The target was a DUF3958 domain-containing protein, or possibly a single domain of it.

Target sequence: MSQEIEKRISQCNQKLRNIFEEQNENRIALQNQERAEVSFHEWKNRSNRLFNRILETWHGDKEVFHLFTNMRQEIGQYERKLTFELENEKETLLKEKRHLSEKENDLSYEQQQLQREANT

Starting minibinder sequence: MAKLKKKKKRKRRKKPRKTRKIWAKFLQEIIQKLAEFPKRIQKASKKKGKGDPKKKRKYKKKDKKLIKDLKDELLKIEKKLAE

Computed backbone of the complex, before any changes:
Amino acid sequence: MSQEIEKRISQCNQKLRNIFEEQNENRIALQNQERAEVSFHEWKNRSNRLFNRILETWHGDKEVFHLFTNMRQEIGQYERKLTFELENEKETLLKEKRHLSEKENDLSYEQQQLQREANT
Amino acid sequence: MAKLKKKKKRKRRKKPRKTRKIWAKFLQEIIQKLAEFPKRIQKASKKKGKGDPKKKRKYKKKDKKLIKDLKDELLKIEKKLAE
């Protein structure tokens, strides 16, 4: 009977192990992105306070004032682009998480059915 | 199966996830802008000193250090993403 069924069970179990590894990597990626976002938010707040103080200090020197203002503006453009790209990537990671969960459910059901056939 | 069992003795290095690449790209741009600033101040100082070098503006040491600290914090964030 069951050389064919045992082969299918083995293949199914290998696919499940691969899915579990991918789920773990996805979870770590989401955690890493969250930690970096918190750190970057704190950095942005500190950066804003620093630039506000620097601009007050140099208010009477138009050329230096404009250099700091321009740098703040250029940095702000990259901050916004980074935020936009990270939100897109977070959606990708969340879609991957759902897709992996669906694959796990399908493979787990298949494995249970094959195990029942092997036991009869 | 000996060939297949010789799986990737070094499976350690996967390509960085897209998240890490996104962070590295934009953090490096910000870091570069922060690092360029001392030269931009020095260049502006030269233009202002028409015939009197003593009037060259001096980038305050405190401001320079604080900018460097902001840069160093971004490098730490980038480093944590690599691990």
């Amino acid at each position: 009977m069951s050389q064919e069924i045992e082969k299918r069970i083995s293949q199914c179990n290998q696919k499940l192990r691969n899915i579990f590894e991918e789920q773990n990597e996805n979870r770590i990626a989401l955690q890493n992105q969250e930690r970096a976002e918190v750190s970057f938010h704190e950095w942005k707040n500190r950066s804003n306070r620093l630039f506000n103080r620097i601009l007050e200090t140099w208010h009477g020197d138009k050329e230096v004032f404009h250099l700091f203002t321009n740098m703040r503006q250029e940095i702000g453009q990259y901050e916004r682009k980074l935020t936009f790209e990270l939100e897109n990537e977070k959606e990708t990671l969340l879609k991957e998480k759902r897709h992996l969960s669906e694959k796990e459910n399908d493979l787990s059901y298949e494995q249970q059915q094959l195990q029942r056939e092997a036991n009869t | 199966m000996a060939k297949l069992k010789k799986k990737k003795k070094r499976k350690r290095r996967k390509k960085p996830r897209k998240t890490r690449k996104i962070w590295a790209k934009f953090l490096q741009e910000i870091i570069q802008k922060l690092a360029e600033f001392p030269k931009r101040i020095q260049k502006a100082s030269k233009k202002k000193g028409k015939g009197d070098p003593k009037k060259k503006r001096k980038y305050k040491k405190k401001d320079k250090k604080l900018i460097k600290d902001l840069k160093d914090e971004l490098l730490k964030i980038e480093k944590k993403l690599a691990e």

All structures and outcomes here were computed rather than measured, so every statement about binding is a prediction drawn from a modelled interface.

The first trial changed F to E at position 26, in the binder's second helix, where the phenylalanine lay against target residues Y78, K81, L82 and E85. The modelled interface deteriorated sharply. The glutamate still reached K81 and L82 but lost Y78 and E85. A broad ring suits the nonpolar parts of these side chains, whereas a carboxylate probably covered them poorly and may have been repelled by E85. The starting design remained the incumbent, the best so far.

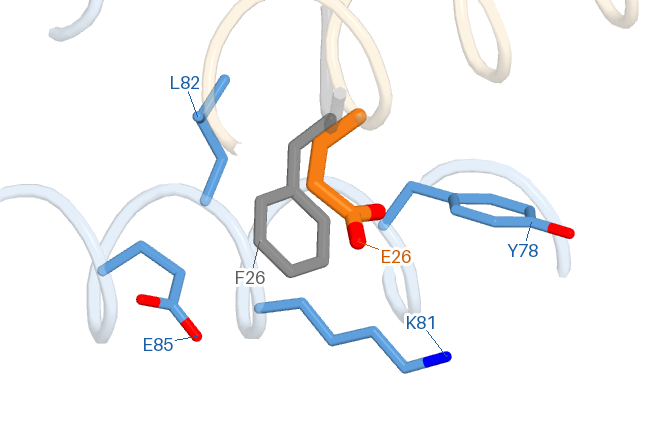
F to E at position 26, with the old side chain gray, the new one orange, and target residues Y78, K81, L82 and E85 blue. Here and below, any dashes link polar atoms that lie close in one sampled model; a bond that most other predictions lack is treated as absent in the text.

In the same helix, the next trial made the edit E to L at position 29. The glutamate had rested on the target's Y78 and formed a hydrogen bond with it. By the model, binding was about as likely as before, and the edit was not kept. Leucine preserved the contact without the hydrogen bond, which suggested that the bond was dispensable.

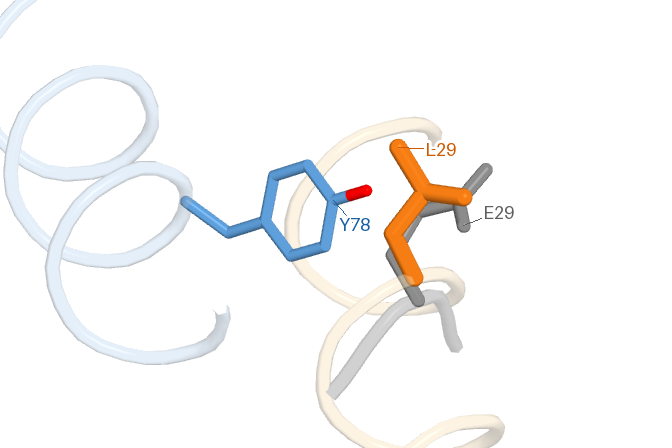
E to L at position 29, beside target Y78.

The third helix then received L to E at position 70. This leucine sat among target residues W43, R46, S47 and L50, with a backbone hydrogen bond to W43. The resulting design was less likely to bind, by the model, and was discarded. The glutamate formed a hydrogen bond with W43 and touched L50, but no longer met R46 or S47. Placing a charge between tryptophan and leucine probably cost more in lost water than the hydrogen bond repaid.

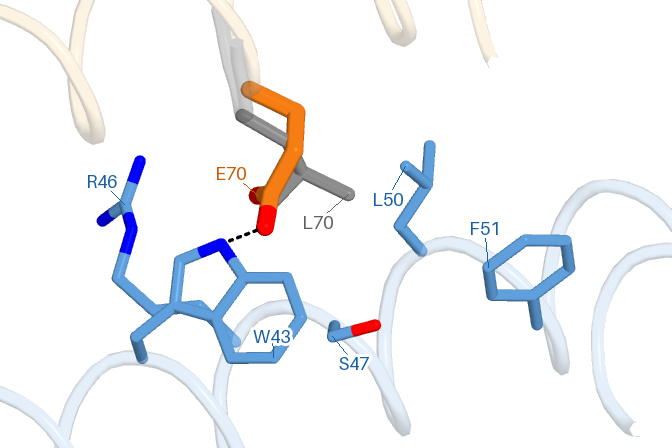
L to E at position 70, with target W43, R46, S47 and L50.

Earlier in that helix, K to L at position 60 replaced a lysine that lay along the target's T57 and W58. The modelled interface improved, and this design became the incumbent. Leucine gave up T57, kept W58 and reached F68. A compact nonpolar side chain plausibly fitted between these aromatic residues better than a flexible, charged one. Contacts also changed farther away, with binder L34 now touching target W43.

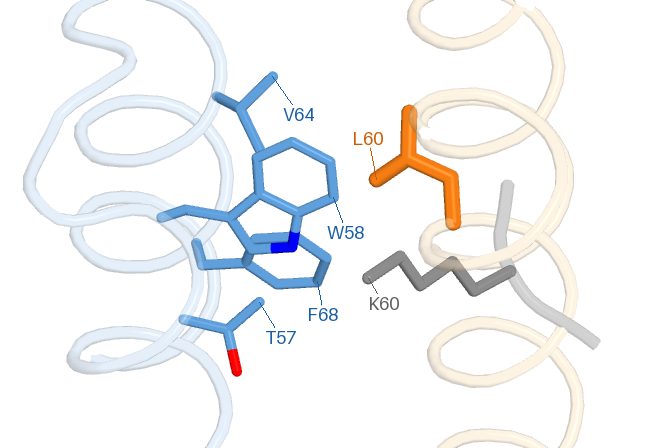
K to L at position 60, with target T57, W58, V64 and F68.

The following trial tested K to M at position 5, in the binder's first helix, where the lysine had no lasting contact with the target. The prediction hardly moved, and lysine was retained. Methionine found no partner either, so its nonpolar surface presumably had nothing to cover.

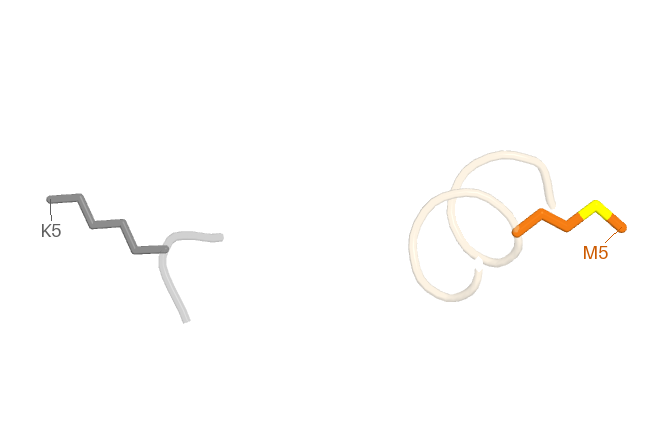
K to M at position 5, with the old binder overlaid on the new pose and no target residue near enough to draw.

At the start of the second helix came R to V at position 17. In the incumbent, the arginine touched target E25 and A29, forming a salt bridge with E25 and a hydrogen bond to its backbone. The modelled interface was essentially unchanged, and the incumbent stood. Valine made no persistent contact, so these polar interactions had apparently been worth little, as is common where water competes for them.

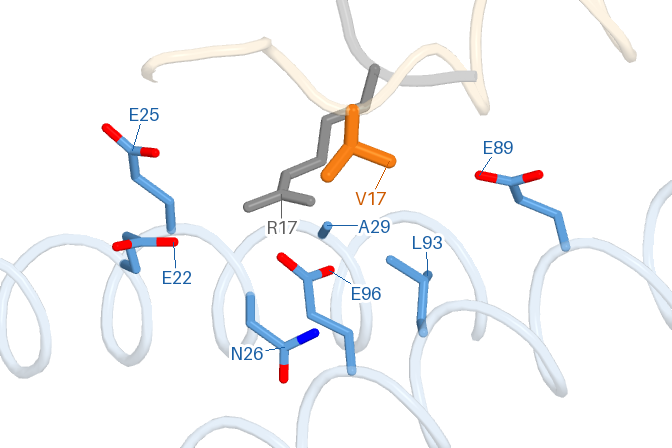
R to V at position 17, near target E25, N26, A29 and E96.

Next, W to T at position 23 altered a second-helix residue that spanned the target's N32, Q33, A36 and L86. The model found binding neither more nor less likely, and the edit was set aside. The much smaller threonine touched only L82. Despite its reach, the tryptophan ring did not appear to be essential.

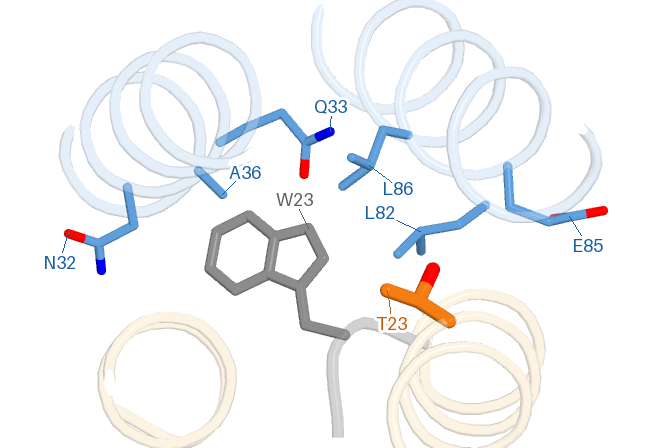
W to T at position 23, with target N32, Q33, A36, L82 and L86.

One trial combined R to Y at position 17 with L to E at position 70. The arginine had engaged target E25 and A29, and the leucine W43, R46, S47 and L50. The modelled interface deteriorated, and neither edit was carried forward. The binder shifted on the target. Its tyrosine touched E25, A29, L93 and E96, with hydrogen bonds to E96 and the backbone of N26, while its glutamate kept W43 and L50 and formed a salt bridge with R46. Since that glutamate had been unfavorable alone, it was the likelier cause, even with the added salt bridge.

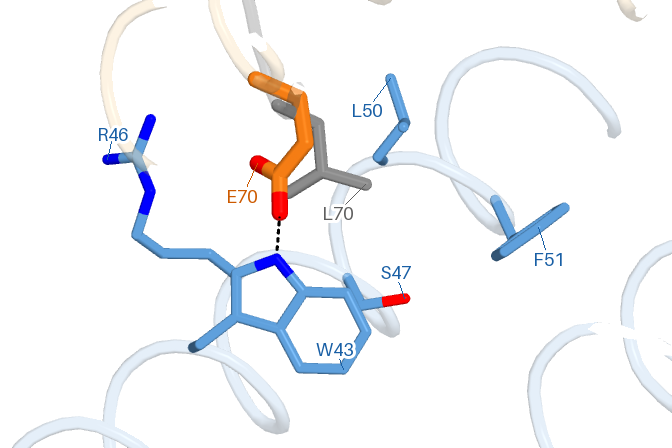
L to E at position 70, with target W43, R46, S47 and L50.

The edit L to I at position 27 concerned a second-helix leucine resting on the target's L82. Predicted binding stayed level, so leucine remained. Isoleucine made the same contact, and the site seemed indifferent to where the side chain branched.

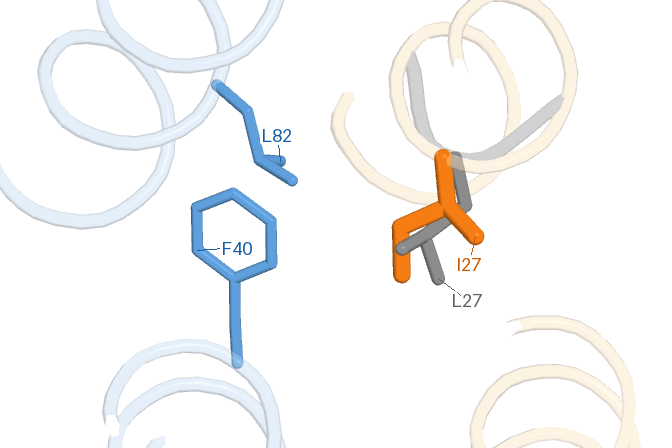
L to I at position 27, with target F40 and L82.

The same stretch then took L to P at position 27 together with E to Y at position 29, where the old residues touched target L82 and Y78, respectively. By the model, this design was far less likely to bind, and it was dropped. Tyrosine maintained the contact with Y78, but proline had no stable partner, and binder F26 and I30 both lost some of their packing. Proline lacks the backbone hydrogen that a helix needs and may have distorted this central segment, although neither edit was tested alone.

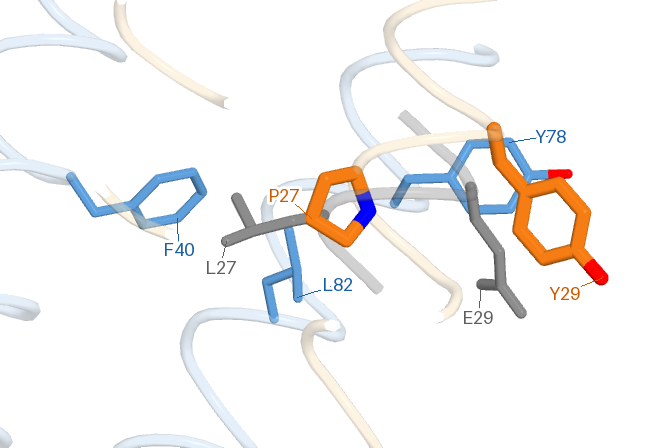
L to P at position 27 and E to Y at position 29, with target F40, Y78 and L82.

Another trial paired R to K at position 17 with W to M at position 23. The arginine had met target E25 and A29, and the tryptophan N32, Q33, A36 and L86. The pair made binding more likely, by the model, and both edits joined L60 in the new incumbent. Lysine made no lasting contact, while methionine settled against A36, L82 and L86. Binder T19 also regained an earlier hydrogen bond to target Q33, and binder I22 returned to L86. A flexible nonpolar side chain may have let this end of the helix seat better, but the gain could not be assigned to either edit alone.

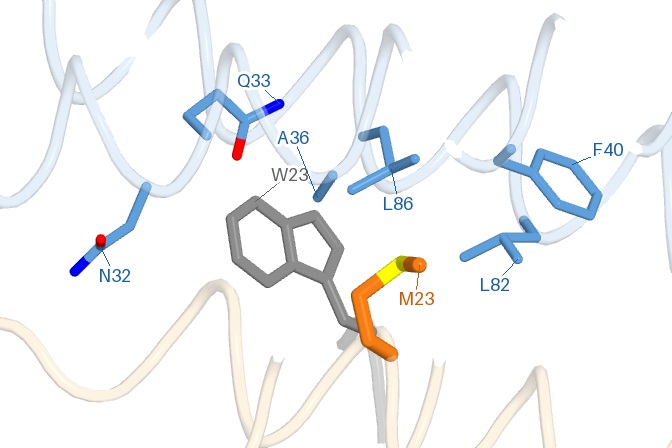
W to M at position 23, with target Q33, A36, L82 and L86.

Near the start of the third helix, K to L at position 56 replaced a lysine that lay on the target's W58 and formed a salt bridge with D61, a loop residue. A large deterioration of the modelled interface followed, and the lysine stayed. Leucine still touched W58, but the salt bridge vanished and the binder moved, breaking even the distant contact between its T19 and target Q33. The charge pair probably helped hold the binder in register. Thus the same substitution that had helped at position 60 was costly one helical turn away.

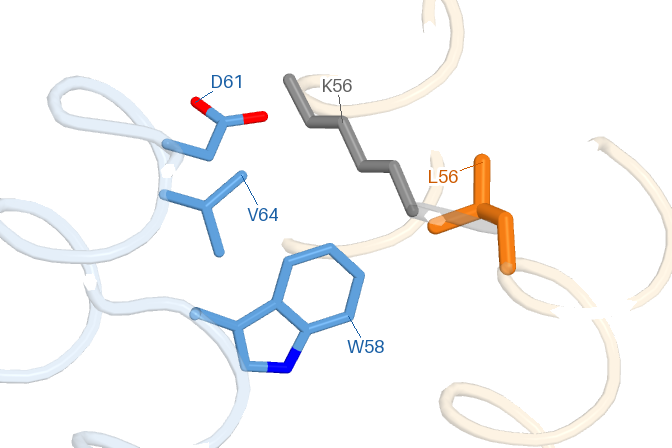
K to L at position 56, with target W58, D61 and V64.

Back in the first helix, K to G at position 9 removed a side chain with no regular target partner. The modelled interface was much the same, and the edit was not adopted. Glycine also made no contact, and any loosening of this helix apparently mattered little to the interface.

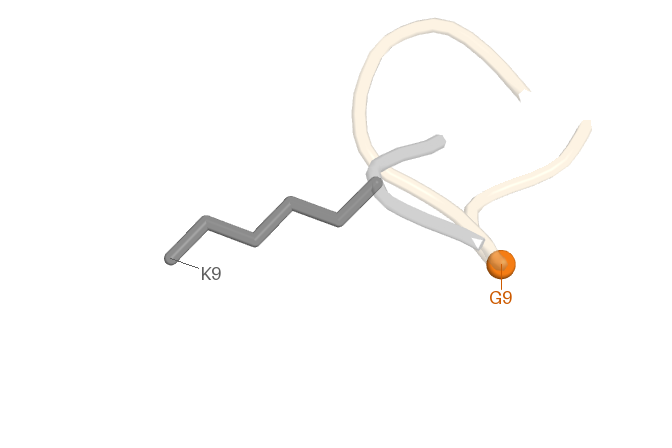
K to G at position 9, with the old binder overlaid on the new pose and no target residue within drawing range.

Near the binder's C terminus, L to M at position 81 changed a residue touching target R35 and A36. This made no appreciable difference to predicted binding, leaving the incumbent in place. Methionine retained only A36, suggesting that this edge of the interface did not need an exact fit.

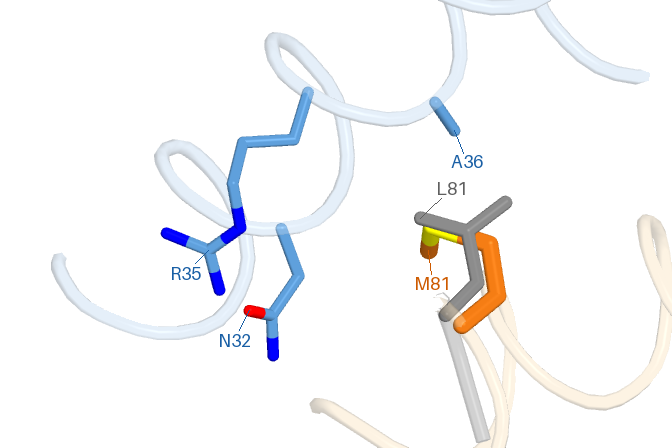
L to M at position 81, with target N32, R35 and A36.

With F to Y at position 37, a hydroxyl was added to a second-helix ring lying on the target's M71 and I75. The modelled interface held steady, and phenylalanine was kept. Tyrosine preserved both contacts and added hydrogen bonds to E74 and the backbone of M71, while binder K33 stopped packing against E74. The new bonds may merely have replaced ones made with water.

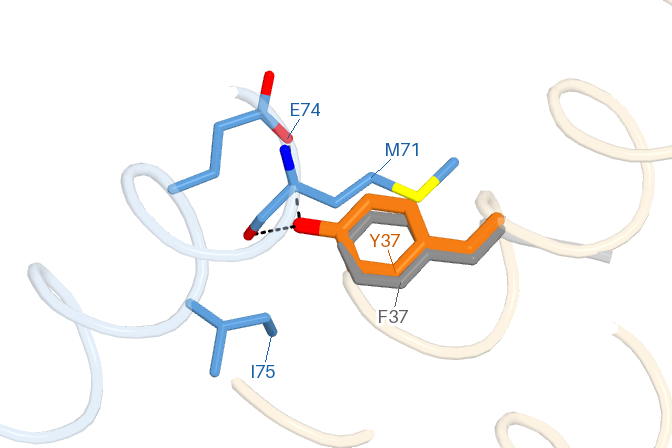
F to Y at position 37, with target M71, E74 and I75.

A further trial joined K to R at position 15 with L to M at position 74. The lysine, in the first helix, had no consistent contact, and the leucine, in the third, leaned on target W43. The model rated binding about equally likely, and neither edit was retained. Arginine remained unengaged, while methionine touched both F40 and W43. Binder L27 lost F40 at the same time, so coverage may simply have been redistributed.

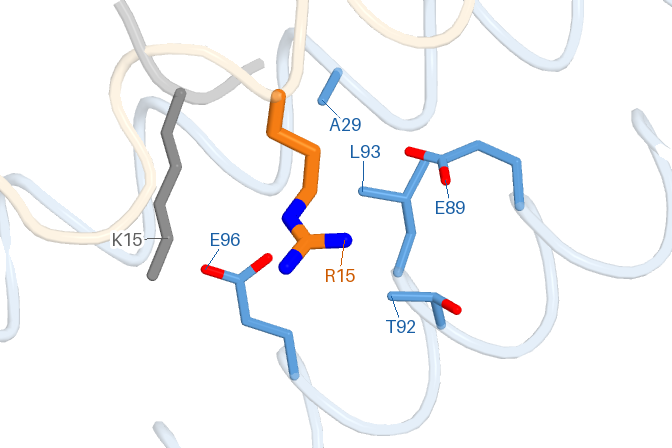
K to R at position 15, near target A29, E89, L93 and E96.

The edits R to L at position 40 and L to N at position 74 were made together. The arginine, late in the second helix, touched target M71 and formed a salt bridge with E74, while the leucine rested on W43. The modelled interface deteriorated greatly, and the incumbent was unchanged. The new leucine met L67 and M71, and the asparagine formed a hydrogen bond with W43. The binder was also displaced, its F26 leaving target K81 and E85 for F40 and W43. Losing the salt bridge, losing nonpolar cover on W43, or both could have been responsible.

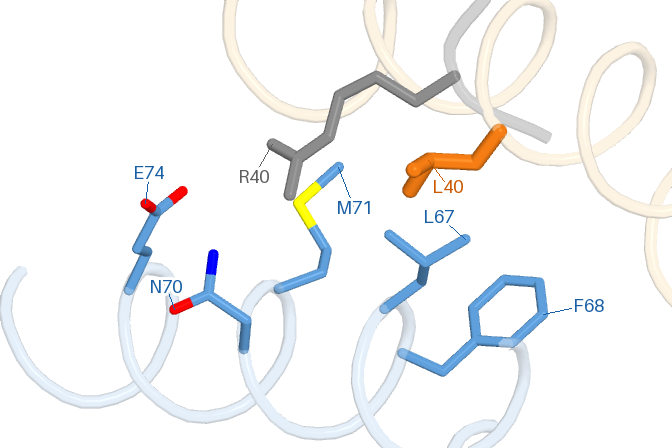
R to L at position 40, with target L67, M71 and E74.

The best design overall carried K to L at position 60, R to K at position 17 and W to M at position 23. By the model, it was far more likely to bind than the starting design, and its interface was predicted with confidence.

Final sequence: MAKLKKKKKRKRRKKPKKTRKIMAKFLQEIIQKLAEFPKRIQKASKKKGKGDPKKKRKYLKKDKKLIKDLKDELLKIEKKLAE

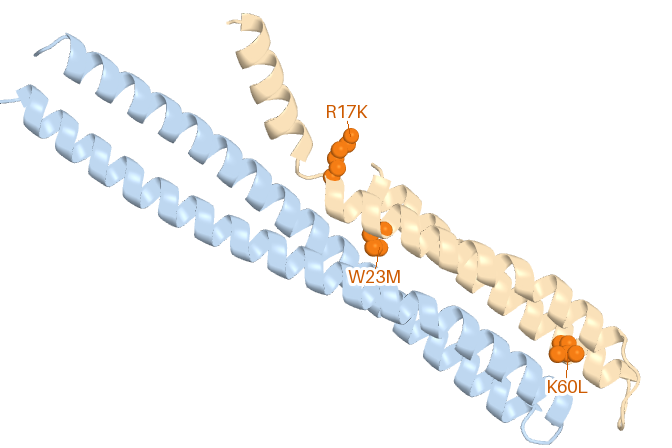
The final complex, with the target pale blue, the binder pale orange and the side chains that differ from the start as orange spheres.

For this target, the predictions favored nonpolar side chains along the binder's second and third helices, supported by particular charge pairs. Single edits pointed most clearly to phenylalanine at position 26 against target K81, L82 and E85, leucine at 70 against W43 and L50, leucine at 60 against W58 and F68, and lysine at 56 paired with D61. Paired edits gave less direct support for methionine at 23 against A36, L82 and L86, arginine at 40 beside E74, and a nonpolar residue at 74 on W43. Position 37 accepted either phenylalanine or tyrosine against M71 and I75, and position 27 either leucine or isoleucine against L82. Binder I22, I30 and L34 also lined the interface but were never varied.

The predictions disfavored glutamate at binder positions 26 and 70, leucine in place of the lysine at 56 and, probably, proline within the second helix. They were largely insensitive to the first-helix edits tried, and extra hydrogen bonds brought no evident gain.